# Designing a minibinder for a plant ClpS protein

The target is an adaptor protein ClpS core domain-containing protein from Mesangiospermae, or possibly one domain of it.

Target sequence: MHSSPPRNLQYQDRRKSQKRKSKKMAPPYRVILHNDNFNKREYVVQVLMKVIPGMTVDNAVNIMQEAHINGLAVVIVCAQADAEQHCMQLRGNGLLSSVEPDGGGC

Starting binder: RREEIEFFLDLFAEMAENGLFSEENSSLLRVIQRLYEIYKRRRERGESTEEEEEDDEEFLRFLLKIMFRRFFKSGNAEKVEEILRRFQ

A model of the two together, with the target as the first chain:
């Protein structure tokens, strides 16, 4: 009548597994900012802070400077849908941006 | 003005040494200091045009203004006033 060990009732731990699984269901993408010869640096910083959630001014400056020095910089790593939206918003504000899978760029 | 930028950089460095800065403000200060040193080096070597120098100065002022606003919004105005008196 009774399953003596309630190990099958301990499938409540699968809620923790589902948390891990949902992390893996959204493969990360990186939003790239490319070097920009057209926009003032102040504007680039302001757009990054406006468009990217959680963007601080010091991070925005570092990203802008990295793009200037290296030709490109990673802005943020997030799920593909969010990354594509951020890229569109950056481009809509006149910045040069692209999206690529994170971890495959080497 | 170049003298203004140098004055505020020295002021903020003094404030950081006195523990008045958060980690975020200290990070931005280091960025501004590095940019200012590059600007000075290029100017001294004659490697920058007057337009490039003005653009660099404008950007440095933009960043300093952000740092200044952060500091005032955190309620440190009295401490800033006391430090400014040391620079008289």

All structures and binding outcomes here are computed predictions, with no affinity measurements behind them.

## 1. Binder position 28

Would p.Leu28Arg help or hurt the predicted interaction with the target?

Result: Neither, really. In the binder's second helix, leucine only grazes target Val57 and Asp58, whereas arginine rests against both and forms a salt bridge with Asp58. Elsewhere, binder Leu35 and Tyr39 gain contacts, but binder Phe59 loses target Val61, so the changes may offset each other. The starting design remains the running best.

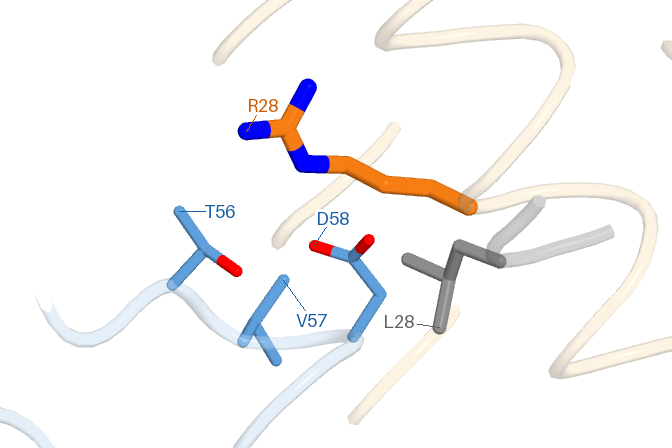
p.Leu28Arg beside target Thr56, Val57 and Asp58, with the old side chain gray, the new one orange and target residues blue. Only one of the repeated predictions is pictured each time, with dashes for its possible hydrogen bonds; the text counts only contacts that most of the models share.

## 2. Binder position 62

Will p.Phe62Trp let the binder engage the target more strongly?

Result: Yes, more strongly, the prediction says. Both rings lie against target Glu42, Val45 and Gln46 from the binder's third helix. Tryptophan's larger face probably covers this helical patch more fully. The mutant becomes the running best.

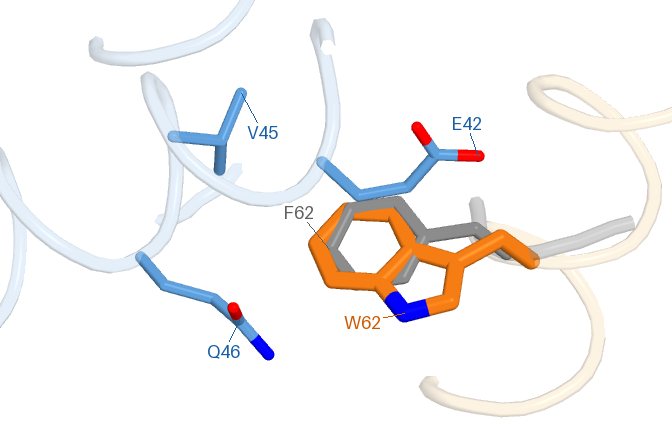
p.Phe62Trp with target Glu42, Val45 and Gln46.

## 3. Binder position 59

Is p.Phe59Tyr expected to increase affinity for the target?

Result: No; a large decrease is expected. Phenylalanine, on the third helix, nestles among target Arg41, Glu42, Val45, Val61 and Met64. With tyrosine, no reliable complex emerges, perhaps because this partly greasy site cannot accommodate a hydroxyl. Phe59 stays.

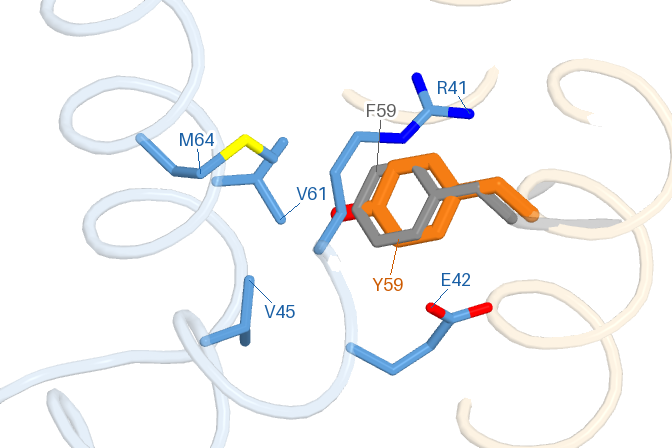
p.Phe59Tyr, laid onto the earlier pose, with target Arg41, Glu42, Val45, Val61 and Met64.

## 4. Binder position 27

What is the net effect on predicted binding of p.Ser27Asp?

Result: No net effect. Serine, on the second helix, hydrogen-bonds to target Asp58, while aspartate sets one negative charge beside another. That this costs nothing evident suggests the hydrogen bond matters little. The substitution is not kept.

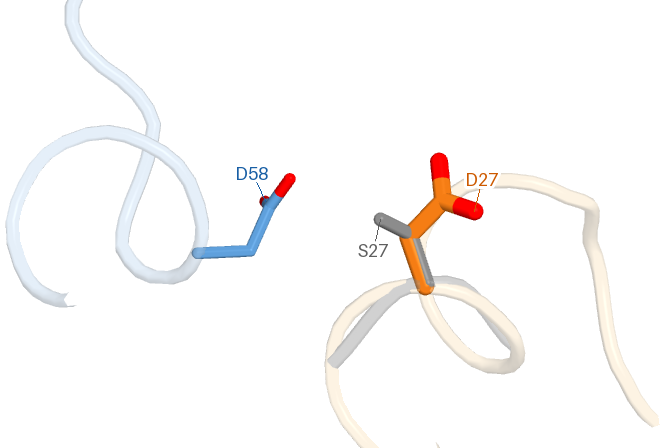
p.Ser27Asp near target Asp58, with the old binder laid onto the new pose.

## 5. Binder position 34

With p.Arg34Leu, is modelled binding tightened or loosened?

Result: Seemingly neither. Arginine reaches from the second helix to hydrogen-bond with target Asn62, and leucine finds no lasting partner. This polar link appears dispensable, though the running best retains it.

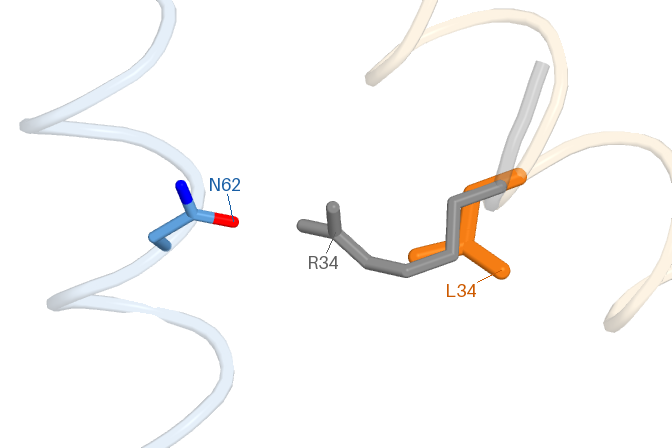
p.Arg34Leu with target Asn62.

## 6. Binder positions 34 and 59

Does p.Arg34Gln + p.Phe59Tyr raise, lower or preserve predicted binding?

Result: It lowers it sharply. The substitutions replace the arginine bonded to target Asn62 and the ring seated by target Val45, Val61 and Met64, and the binder cannot be placed with confidence. Tyrosine alone fares similarly in mutant 3, so it could account for the loss. Neither is kept.

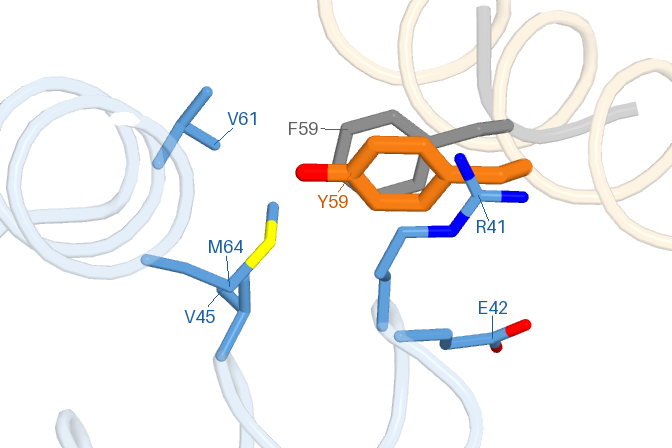
p.Phe59Tyr with target Arg41, Glu42, Val45, Val61 and Met64.

## 7. Binder position 63

Would p.Leu63Phe help or hurt the modelled interaction?

Result: Hurt, and badly. Leucine, one helical turn from binder Phe59, sits against target Val61. Phenylalanine yields no dependable binding arrangement, possibly because a bulkier, stiffer side chain crowds this spot. Leu63 stays.

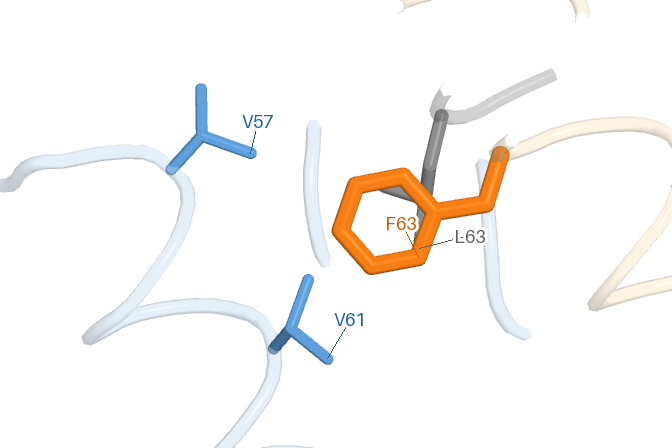
p.Leu63Phe with target Val57 and Val61.

## 8. Binder position 62

Will p.Trp62Lys let the binder engage the target more strongly?

Result: No, far less strongly, by prediction. Lysine might seem a good partner for target Glu42, but the model finds no convincing complex. A thin, charged chain presumably cannot replace the ring spread over target Glu42, Val45 and Gln46. Trp62 stays.

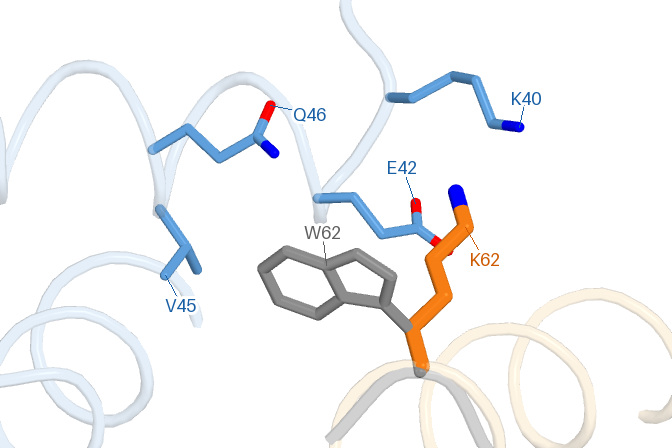
p.Trp62Lys, laid onto the earlier pose, with target Lys40, Glu42, Val45 and Gln46.

## 9. Binder position 27

Is p.Ser27Ala expected to increase affinity?

Result: Yes, an increase is expected. Serine's hydrogen bond to target Asp58 gives way to simple packing against that residue. The bond already looks expendable from mutant 4, and alanine may fit snugly while favoring the helix. This mutant is the new running best.

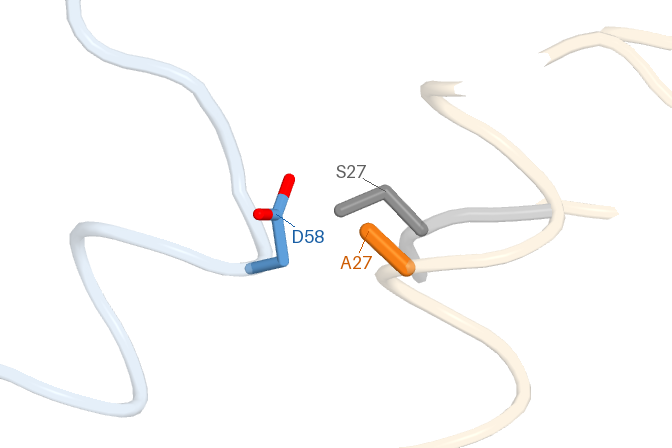
p.Ser27Ala with target Asp58.

## 10. Binder positions 17 and 38

What is the net effect on predicted binding of p.Glu17Arg + p.Ile38Glu?

Result: A net gain. Position 17, on the first helix, has no persistent target contact either way. On the second helix, glutamate forms a hydrogen bond with target Gln65 where isoleucine has no steady partner. That bond is a plausible contributor, but neither substitution is tested alone. Both join the running best.

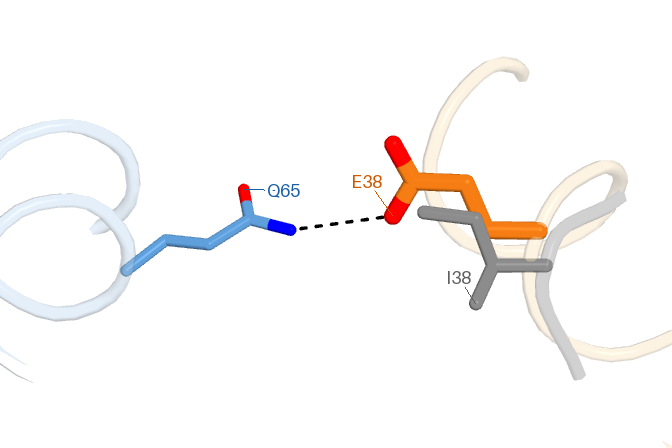
p.Ile38Glu with target Gln65.

## 11. Binder position 62

With p.Trp62Met, is modelled binding tightened or loosened?

Result: Greatly loosened, by the look of it. Methionine still touches target Glu42 but loses Val45 and Gln46. Taken with the lysine mutant, this suggests that the patch needs a broad aromatic face, and that hydrophobicity alone is insufficient. Trp62 stays.

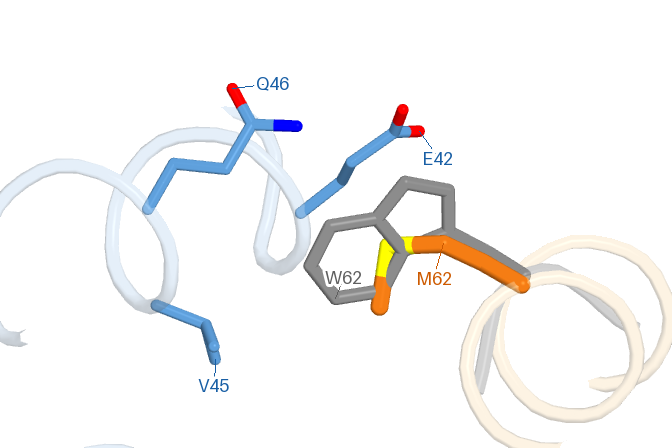
p.Trp62Met with target Glu42, Val45 and Gln46.

## 12. Binder position 70

Does p.Arg70Met raise, lower or preserve predicted binding?

Result: It preserves it. This third-helix arginine pairs with target Asp58 in the starting design, but by now only brushes target Met49 and Val57. Methionine just skims Val57, while binder Glu24 comes near the like-charged target Asp58. Position 70 seems peripheral, and the running best stands.

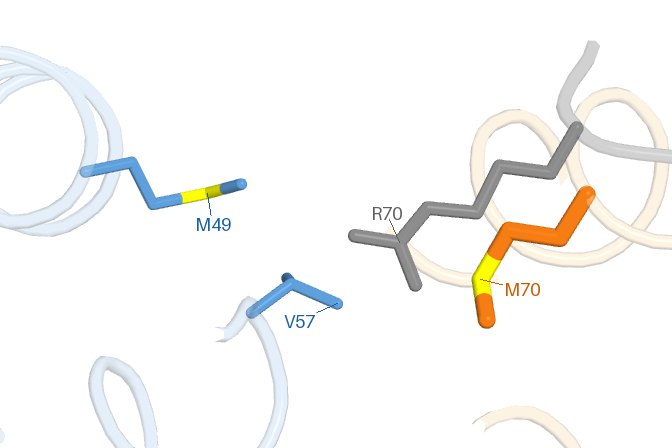
p.Arg70Met with target Met49 and Val57.

## 13. Binder position 18

Would p.Asn18Glu help or hurt the predicted interaction?

Result: Neither. Both residues, on the first helix, lack a steady target contact, so the added charge probably has little to act on. The substitution is dropped.

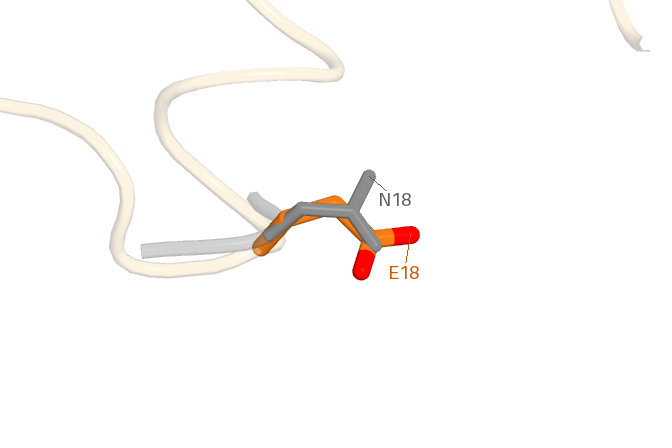
p.Asn18Glu, with no target residue close enough to draw.

## 14. Binder position 58

Will p.Glu58Tyr let the binder engage the target more strongly?

Result: No, about as strongly, in the model. This third-helix glutamate forms a salt bridge with target Lys40 but lies near the negative target Glu42. Tyrosine removes both attraction and repulsion and leans on Glu42, apparently an even trade. Glu58 stays.

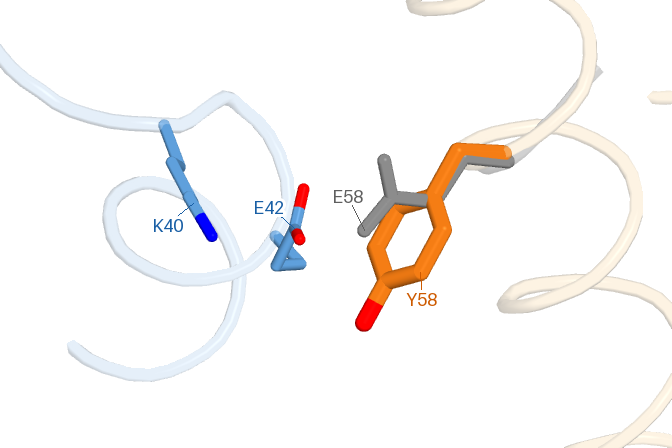
p.Glu58Tyr with target Lys40 and Glu42.

## 15. Binder position 7

Is p.Phe7Trp expected to increase affinity?

Result: No; no change is expected. Neither ring on the first helix keeps contact with the target. Unlike at position 62, the larger ring presumably has no target surface to cover. The running best is unchanged.

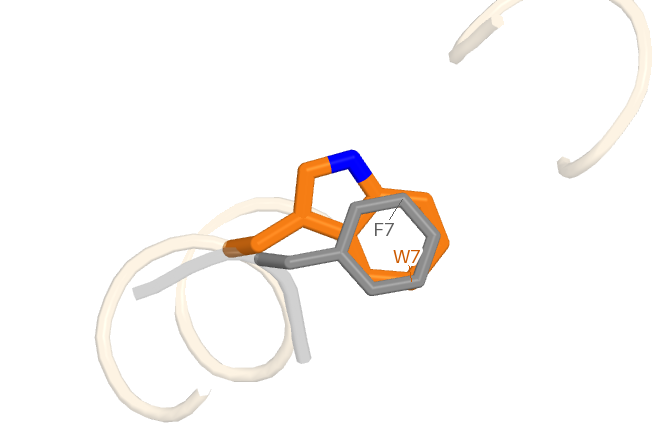
p.Phe7Trp, with no target residue close enough to draw.

## 16. Binder position 59

What is the net effect on predicted binding of p.Phe59Glu?

Result: A large net loss. Although target Arg41 offers an opposite charge, no trustworthy complex forms. Glutamate removes the ring and would bring a charge toward target Val45, Val61 and Met64. As with tyrosine, polarity seems unwelcome here. Phe59 stays.

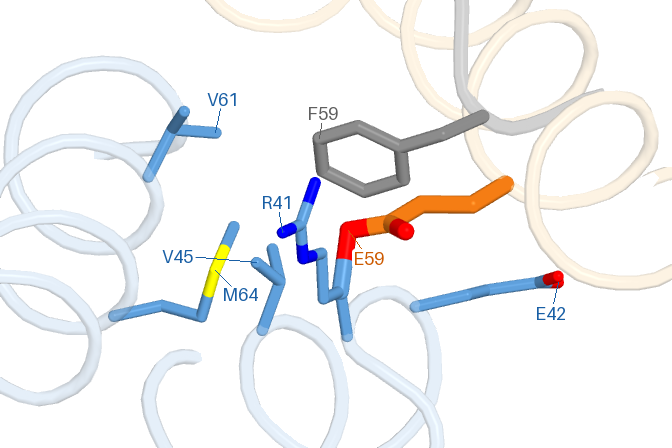
p.Phe59Glu with target Arg41, Glu42, Val45, Val61 and Met64.

## 17. Binder positions 24, 38, 56 and 59

With p.Glu24Asp + p.Glu38Asp + p.Asp56Pro + p.Phe59Leu, is modelled binding tightened or loosened?

Result: Much loosened, it appears. The shorter aspartates give up a faint touch on target Thr56 and Asp58 at position 24, and the hydrogen bond to target Gln65 at position 38. Proline loses the salt bridge to target Arg41 and may disturb the third helix. Leucine keeps target Arg41 and Glu42 but misses Val45, Val61 and Met64.

Binder Asp55 rearranges against target Lys40 and Arg41, while binder Ala27 and Arg34 lose their links to target Asp58 and Gln65, respectively. No single substitution can be blamed, and none is kept.

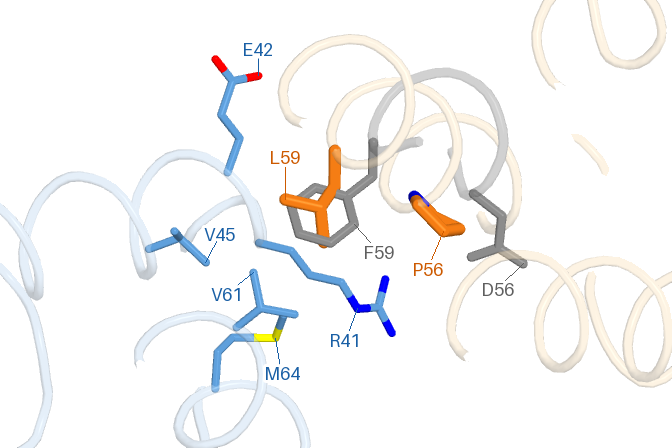
p.Phe59Leu and p.Asp56Pro with target Arg41, Glu42, Val45, Val61 and Met64.

## 18. Binder positions 1, 25, 67 and 69

Does p.Arg1Ser + p.Asn25Met + p.Met67Leu + p.Arg69Ser raise, lower or preserve predicted binding?

Result: It raises it. These positions lie at the N-terminus (1), on the second helix (25) and on the third (67 and 69). None holds a target contact before or after, so the contacts do not explain the gain. The whole set is carried forward.

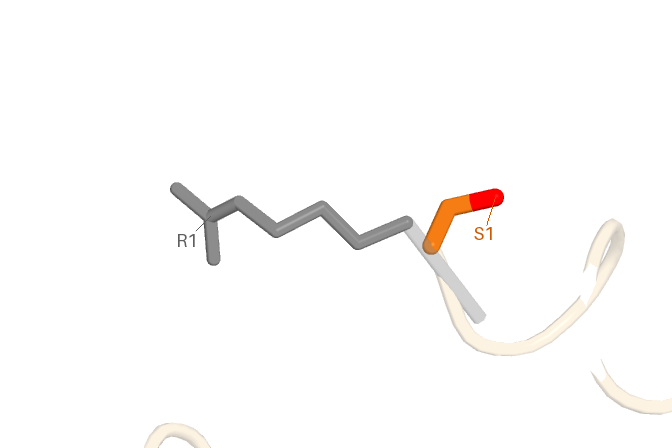
p.Arg1Ser, with no target residue close enough to draw.

## What this target wants from a binder

The best design is mutant 18, which also carries the substitutions of mutants 2, 9 and 10. Its interface is modelled confidently, and its predicted binding is far better than the starting design's.

Final binder: SREEIEFFLDLFAEMARNGLFSEEMSALLRVIQRLYEEYKRRRERGESTEEEEEDDEEFLRWLLKILFSRFFKSGNAEKVEEILRRFQ

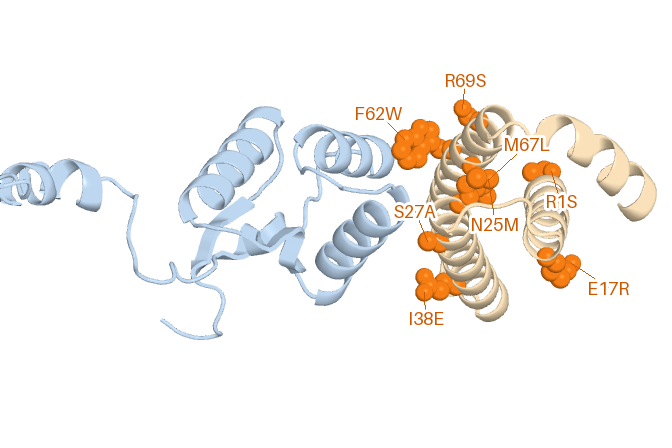
The final complex, with the target pale blue, the binder pale orange and side chains that differ from the start as orange spheres.

The predictions favor a hydrophobic core on the binder's third helix. Position 59 suits phenylalanine, seated by target Val45, Val61 and Met64. Position 62 wants a broad aromatic, preferably tryptophan, over target Glu42, Val45 and Gln46. Position 63 prefers leucine to phenylalanine against target Val61.

On the second helix, they favor a small alanine at 27 against target Asp58. Glutamate at 38, bonded to target Gln65, is favored only as part of a pair with Arg17. Binder Val31, Ile66 and the Asp56 salt bridge to target Arg41 persist, though none is tested alone.

The predictions argue against polar groups at 59, flexible chains at 62 and extra bulk at 63. They also give little reason to chase salt bridges, since adding one at 28 or removing one at 58 leaves computed binding about the same.